The target is a gamma-glutamylcyclotransferase from Clostridiaceae, or possibly one domain of it. The binder, a nanobody, is modeled against a site made of β-strands and adjoining loops. Both the structures and the changes in binding are computational estimates, untested by experiment.

Target sequence: MSSARYYIAYGSNLNLEQMKMRCSTAEVVGASEFKGYRLVFKGALTNAYATIEECTDGAVPVLIWSLKPQDEKALDRYEGYPRFYFKEMHTVVVNNEPVEAMVYIMNKECKEGIPSGNYYNTIMKGYKDNGLSTEYLEQALKECVKNVNGK

Starting nanobody sequence: EVQLVESGGGLVQAGGSLRLFCAASGFTVSDYIVSWLRQAPGKRREWVALIDSYGNTHYADSVKDRFTISRDNAKNTVSLQMNSLKPEDTAIYFCARAKKRTGRLRILQADYWGQGTQVTVSS

Backbone model:
């Protein structure tokens, strides 16, 4: 049974320590860039969660995981699939090869909000541990604060 | 019947430019991942660039910032603009439609290929 598949992480699942807890058999394939999207926080006014939305010329730094079926089952529970997040299949390049990978995207009806400090810091640690440019995460926080407070 | 026909190959001096075209029939290019691959003499076929059904573009490291893939949905064509050409870009270039798959760890594989067009870059 070698039916593992690629998974695109852009939020708290960038954090290697947390992913080890959630998905003990998942393996990092490499870092990549998810083009055509931007990182946003949605789902609650406070304690918002990471998602992505279409953005012409945008990009989101990501980590590509190899998930076994039991790993994906565990993630489905954590993500509240299919009600809170749904799945899409997208092309990404990792290790100079194009692959088809699954990504969780939050229900489009959810409104923008501000993440908790603990949740944001979990993601930030994932960025730093994987050498991802923190400006993307910092910009996403800046935008959600602006949009929530400046309405 | 699905067909892919490449054109635009030729001989060009290093530093020059060339534009390749892929005319597709039997399917709509915007519904699929369409790729350019190349094969130099004595080498394995390698991926060069792709455009996915969302319109997003991806490039091999060796051609990034020199090549641009684009799609013309009205003409049902995909093109590859190749700038700053180098002798190592010499190859037969193929247009391919990727096979749709889920749930497997593999590089995307083509189900249909064109005949190829030769690009030769002289120094």
């Amino acid at each position: 049974m070698s039916s593992a598949r690629y998974y695109i992480a852009y939020g708290s699942n960038l954090n290697l320590e947390q992913m080890k807890m959630r998905c003990s058999t998942a393996e990092v394939v490499g870092a990549s860039e998810f083009k055509g999207y931007r990182l946003v926080f949605k789902g609650a006014l406070t304690n918002a969660y990471a998602t992505i939305e279409e953005c012409t010329d945008g990009a989101v730094p990501v980590l590509i995981w190899s998930l076994k079926p039991q790993d994906e089952k565990a993630l489905d529970r954590y993500e509240g699939y299919p009600r809170f997040y749904f799945k899409e299949m997208h092309t990404v390049v990792v290790n100079n090869e194009p692959v088809e990978a699954m990504v969780y995207i939050m229900n489009k009806e959810c409104k923008e909000g501000i993440p908790s400090g603990n949740y944001y810091n979990t993601i930030m640690k994932g960025y730093k541990d994987n050498g991802l440019s923190t400006e993307y995460l910092e910009q996403a926080l800046k935008e959600c604060v602006k949009n929530v407070n400046g309405k | 019947e699905v067909q892919l026909v490449e054109s635009g190959g030729g001989l060009v001096q290093a530093g020059g430019s060339l534009r390749l075209f892929c005319a597709a029939s039997g399917f709509t290019v915007s519904d699929y991942i369409v790729s350019w691959l190349r094969q130099a003499p004595g080498k394995r076929r390698e991926w060069v660039a792709l455009i996915d059904s969302y319109g997003n573009t991806h490039y091999a490291d060796s051609v990034k910032d020199r090549f641009t893939i684009s799609r013309d949905n009205a003409k049902n064509t995909v093109s590859l603009q190749m700038n700053s050409l180098k002798p190592e870009d010499t190859a037969i270039y193929f247009c391919a439609r990727a096979k749709k798959r889920t749930g497997r760890l593999r590089i995307l594989q083509a189900d249909y290929w064109g005949q190829g067009t030769q690009v030769t870059v002289s120094s």

Residues are numbered sequentially along each chain, not by an antibody scheme, and all mutations are in the binder. At the start, CDR2 lies against target K35, H90, T91, V93 and P98, while CDR3 reaches target A4, R5, Y6, M89, E97, P98 and E100. In the nanobody framework, W47 rests on target V93 and P98, and the backbone of D61 hydrogen-bonds to target N96. Each candidate is compared with the baseline, the best design so far.

The first candidate changes L to K at position 108 in CDR3, where leucine rests against target P98 and E100. For this variant, binding probably deteriorates. No reliable bound arrangement emerges, but a charged lysine may be a poor partner for the nonpolar proline ring, even with a glutamate nearby.

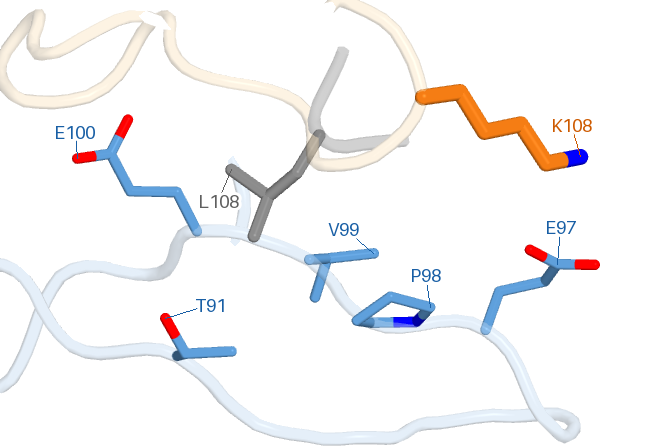
L to K at position 108 is overlaid on the earlier design's pose, with the old side chain gray, the new one orange, and target T91, E97, P98, V99 and E100 blue. Only one of the repeated predictions is pictured each time, with dashes for its possible hydrogen bonds; the text counts only contacts that most of the models share.

In CDR2, L to I at position 50 alters a side chain lying against target T91 and P98. The predicted consequence is preserved binding. Isoleucine meets the same residues, suggesting that a similarly sized aliphatic group serves equally well. The baseline keeps leucine.

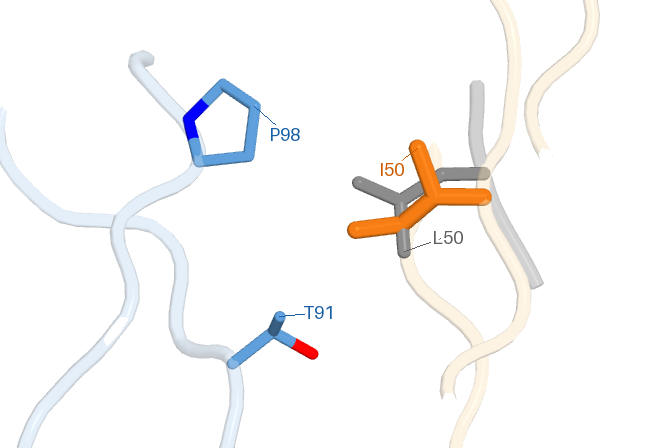
L to I at position 50 is shown with target T91 and P98.

G to M at position 103 adds a side chain where CDR3 grazes target S3, A4 and R5. Against the baseline, computed binding is weaker. The variant cannot be placed with confidence, so crowding and loss of glycine's backbone freedom are only possible explanations.

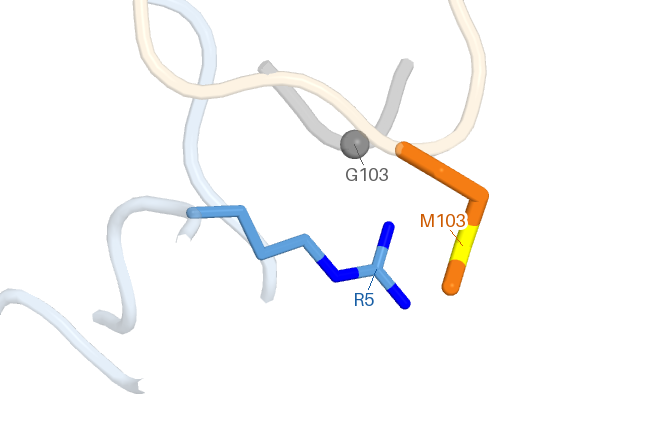
G to M at position 103 is shown with target R5.

L to F at position 50 puts an aromatic ring in place of the leucine contacting target T91 and P98. Binding to the target probably deteriorates. The new contacts are uncertain, but the ring may be too bulky for a space that accepts leucine or isoleucine.

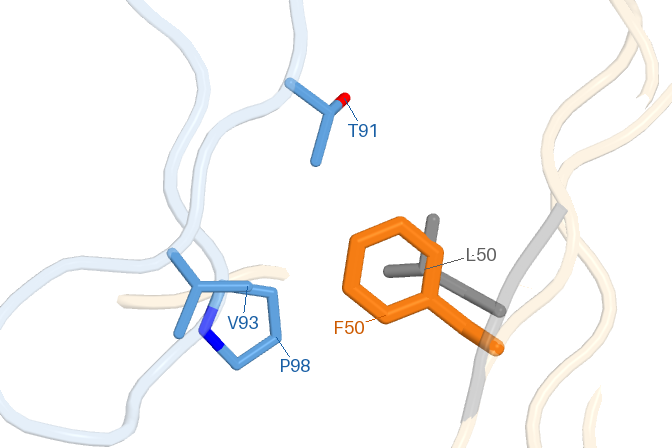
L to F at position 50 appears beside target T91, V93 and P98.

N to I at position 56 replaces a CDR2 asparagine that leans on target K35 and hydrogen-bonds to its backbone. The predicted consequence is greatly strengthened binding, and the mutation enters the baseline. Isoleucine stays against K35 without the hydrogen bond, while binder T102 loses contact with target M89. Nonpolar packing along the lysine's hydrocarbon stem may be worth more than a polar bond that competes with water.

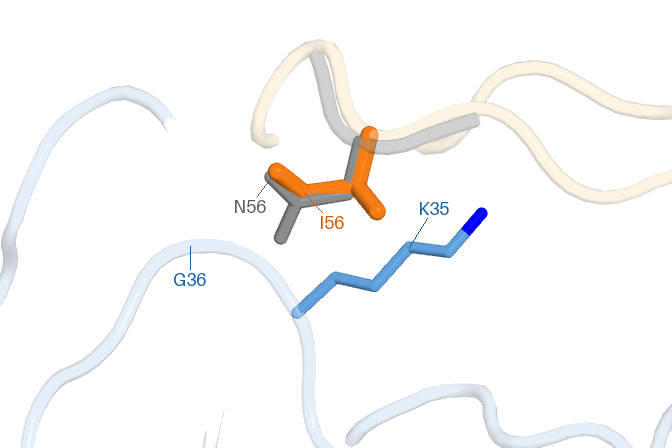
N to I at position 56 is shown with target K35 and G36.

R to S at position 101 shortens a CDR3 residue in marginal contact with target E100. Relative to the baseline, modeled binding is about equivalent, and arginine stays. Serine settles against E100, and the similar result suggests that arginine's charge contributes little here.

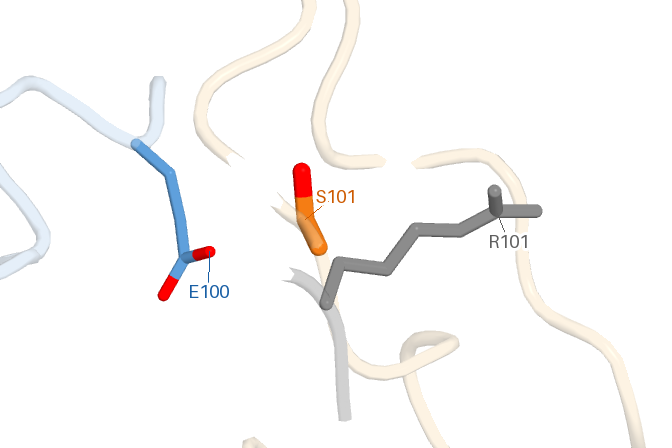
R to S at position 101 appears beside target E100.

Y to A at position 54 removes the CDR2 ring that lies against target H90. For this variant, binding probably deteriorates. Alanine makes no lasting contact, although binder L105 gains a backbone-to-backbone hydrogen bond with target A4. That bond apparently cannot make up for the lost aromatic packing.

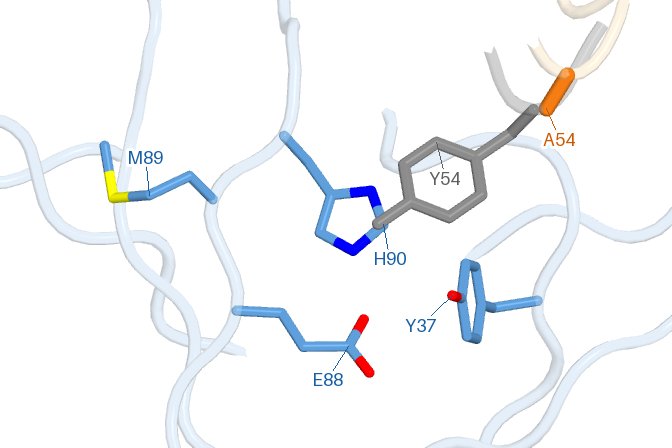
Y to A at position 54 is shown with target Y37, E88, M89 and H90.

H to Q at position 58 replaces a CDR2 histidine that sits against target V93. The expected consequence is greatly weakened binding. No dependable model of the complex results, but a flexible glutamine may be unable to reproduce the fit of the flat imidazole ring.

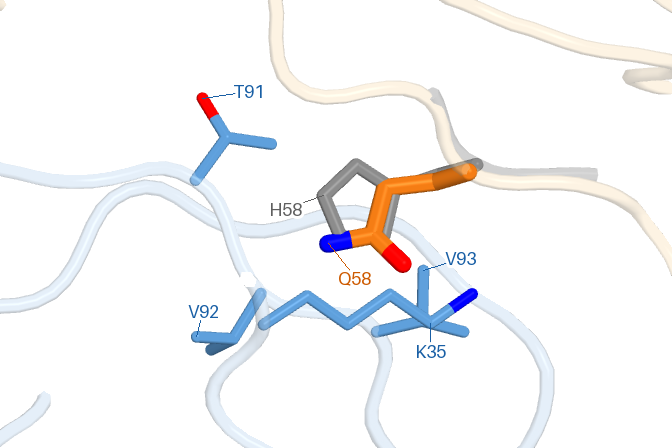
H to Q at position 58 is shown with target K35, T91, V92 and V93.

A to Y at position 110 enlarges a CDR3 residue that has no consistent contact with the target. Compared with the baseline, predicted binding is stronger, and tyrosine is carried forward. It makes no consistent contact either, so the contacts do not explain the gain. An influence on loop shape is one possibility.

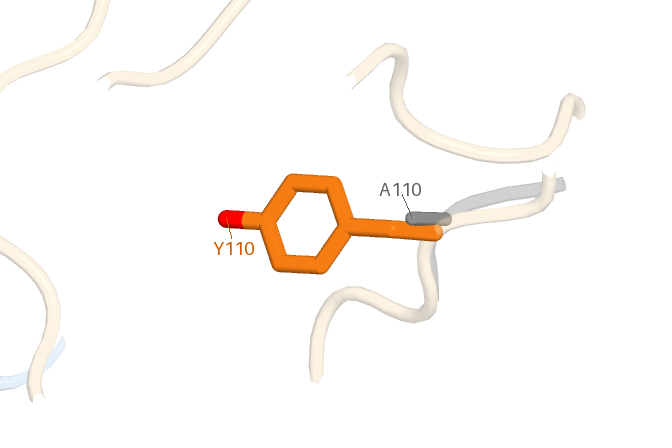
A to Y at position 110 is shown with no target residue near enough to draw.

D to S at position 52 removes a CDR2 carboxylate from a residue that only brushes target T91. Binding probably deteriorates sharply. Serine has no persistent target contact, while binder R106 comes to rest on target A4. These small shifts hardly account for the loss, and aspartate may instead help to organize the binder's own loops.

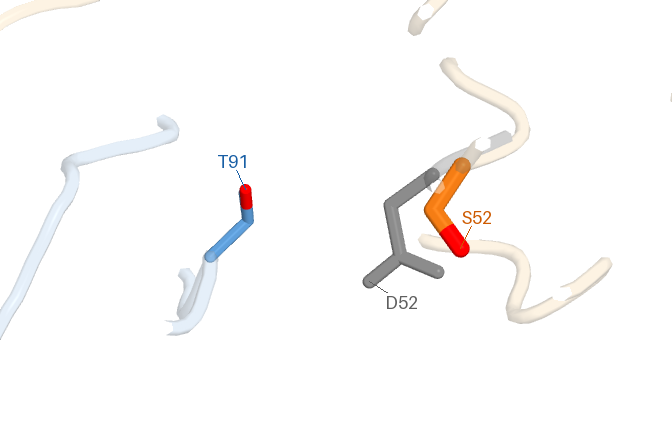
D to S at position 52 appears beside target T91.

In CDR1, I to N at position 33 introduces an amide where isoleucine lightly touches target T91 and E100. The computed consequence is preserved binding, and isoleucine is retained. Asparagine hydrogen-bonds to both residues, but binder H58 loses its hydrogen bond to the backbone of target T91. The gains and the loss plausibly cancel.

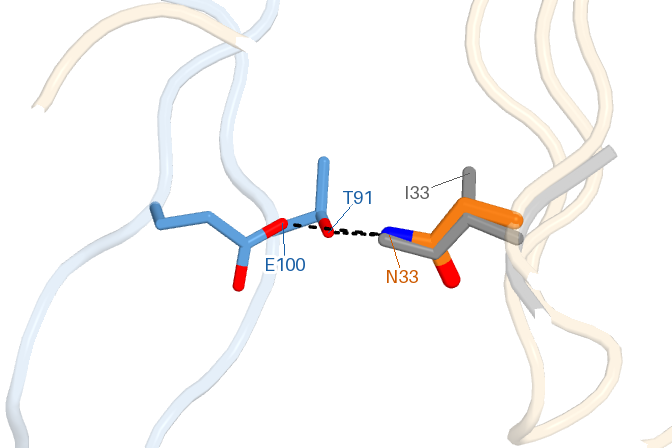
I to N at position 33 is shown with target T91 and E100.

I to E at position 33 places an acid at the same loose contact with target T91 and E100. Against the baseline, predicted binding is weaker. The glutamate and binder R101 both hydrogen-bond to target T91, and binder W47 gains contact with target N96. However, binder L50 leaves target P98, and binder H58 again loses its bond to the T91 backbone. These losses, perhaps with repulsion from target E100, seem to outweigh the additions.

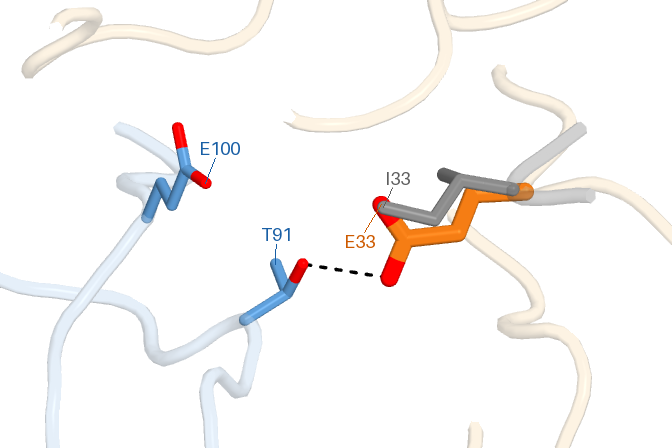
I to E at position 33 appears beside target T91 and E100.

L to S at position 50 substitutes a small polar residue for the leucine covering target T91 and P98. For this variant, binding probably deteriorates severely. Serine keeps only a glancing contact with P98. Together with the isoleucine and phenylalanine candidates, this suggests a need for a medium-sized aliphatic side chain.

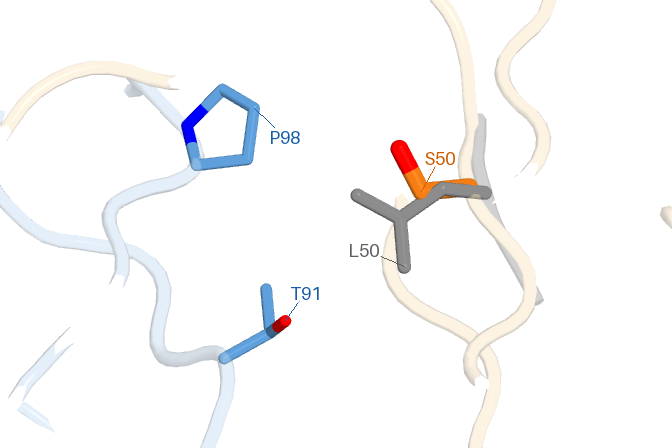
L to S at position 50 is shown with target T91 and P98.

H to V at position 58 replaces a histidine that, in the current baseline, both contacts target V93 and hydrogen-bonds to the backbone of target T91. The predicted consequence is much weaker binding. The variant's placement is uncertain, but valine's side chain cannot form that bond. Since polar glutamine also fares badly, the position seems to need histidine's shape and polarity together.

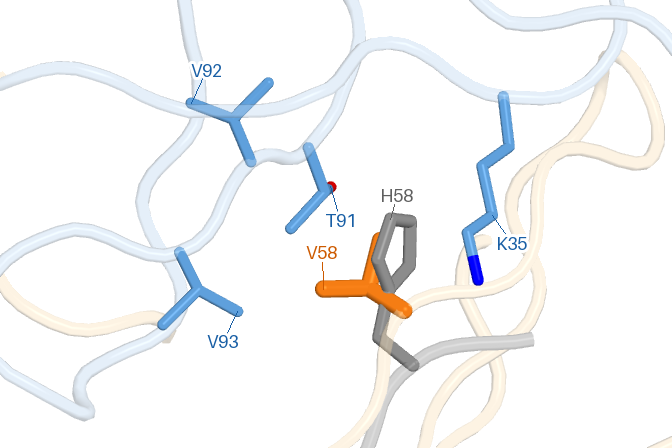
H to V at position 58 appears beside target K35, T91, V92 and V93.

I to K at position 107 changes a CDR3 residue that has no stable target contact in the current baseline. Modeled binding is stronger by comparison, and lysine is carried forward. It lies against target E97, and binder L105 regains contact with target A4, R5 and Y6, although binder R106 loses a backbone-to-backbone hydrogen bond with target E100. Charge attraction and a reseated loop may both contribute.

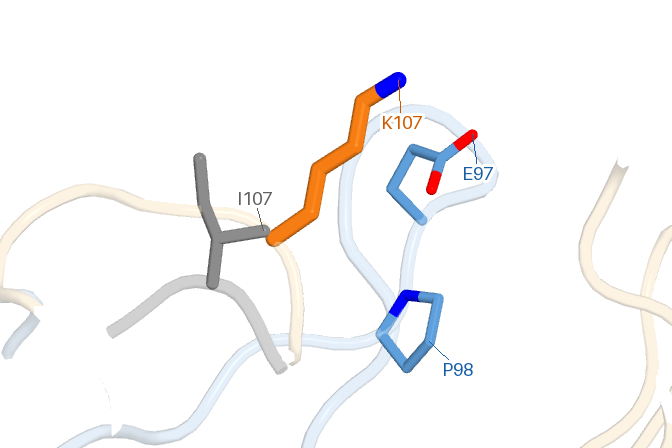
I to K at position 107 is shown with target E97 and P98.

R to G at position 104 removes the side chain of a CDR3 residue that skims target S3, A4 and R5. Binding probably improves, and this candidate becomes the baseline. Glycine skims the same residues, while binder K107 loses its packing against target E97, so no added contact explains the gain. Glycine may ease a turn in the loop or relieve repulsion from target R5.

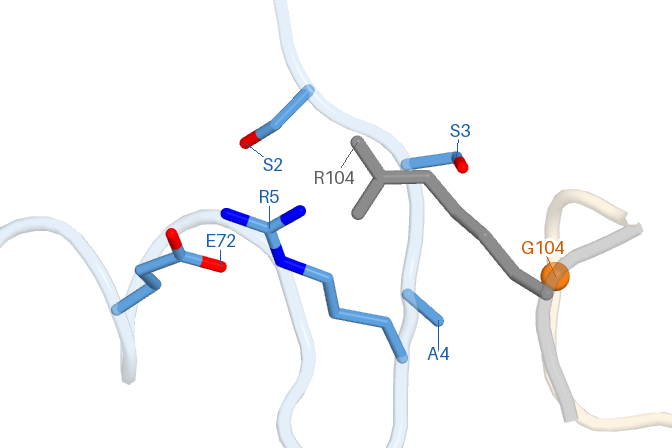
R to G at position 104 is shown with target S2, S3, A4, R5 and E72.

T to H at position 102 replaces a CDR3 threonine that now hydrogen-bonds to target E100. The expected consequence is preserved binding, and threonine stays. Histidine bonds to E100 through both side chain and backbone, and binder K107 returns to target E97. Either polar residue appears adequate, with no evident benefit from the extra contacts.

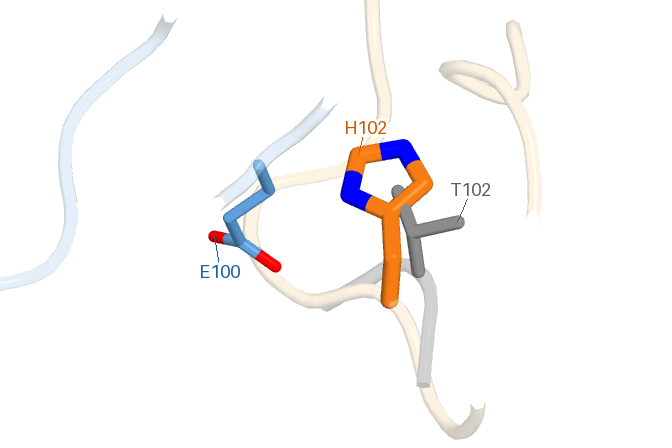
T to H at position 102 appears beside target E100.

The best design overall combines N to I at position 56, A to Y at position 110, I to K at position 107 and R to G at position 104. It is predicted to bind far more strongly than the starting nanobody, and its interface is modeled with confidence.

Final nanobody sequence: EVQLVESGGGLVQAGGSLRLFCAASGFTVSDYIVSWLRQAPGKRREWVALIDSYGITHYADSVKDRFTISRDNAKNTVSLQMNSLKPEDTAIYFCARAKKRTGGLRKLQYDYWGQGTQVTVSS

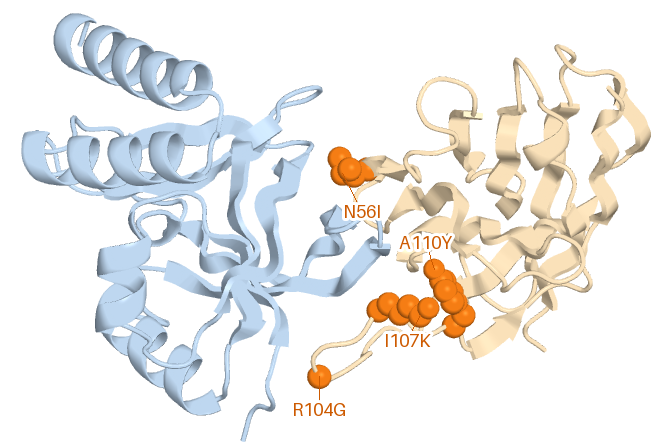
The whole final complex is shown with the target pale blue, the binder pale orange, and side chains that differ from the start as orange spheres.

For this target, the predictions favor a CDR2 fitted closely to the strands. That means leucine or isoleucine at position 50 against target T91 and P98, tyrosine at 54 against target H90, and nonpolar isoleucine at 56 against target K35. Histidine is favored at 58, where it touches target K35 and V93 and bonds to the T91 backbone. Binder W47, T57 and D61 add packing or backbone hydrogen bonds, although no candidate tests them.

In CDR3, the favored design keeps leucine at 108 against target P98 and V99, an untested leucine at 105 against target A4, R5, Y6 and S66, and a hydrogen-bonding residue at 102 for target E100. The predictions also prefer glycines at 103 and 104, lysine at 107, tyrosine at 110 and, in CDR2, aspartate at 52, despite little direct contact in the final complex. They argue against phenylalanine or serine at 50, trimming the side chains at 52 or 54, replacing histidine at 58, and adding bulk at 103, an acid at 33 or lysine at 108. New hydrogen bonds bring no predicted advantage here when they come at the expense of existing CDR2 contacts.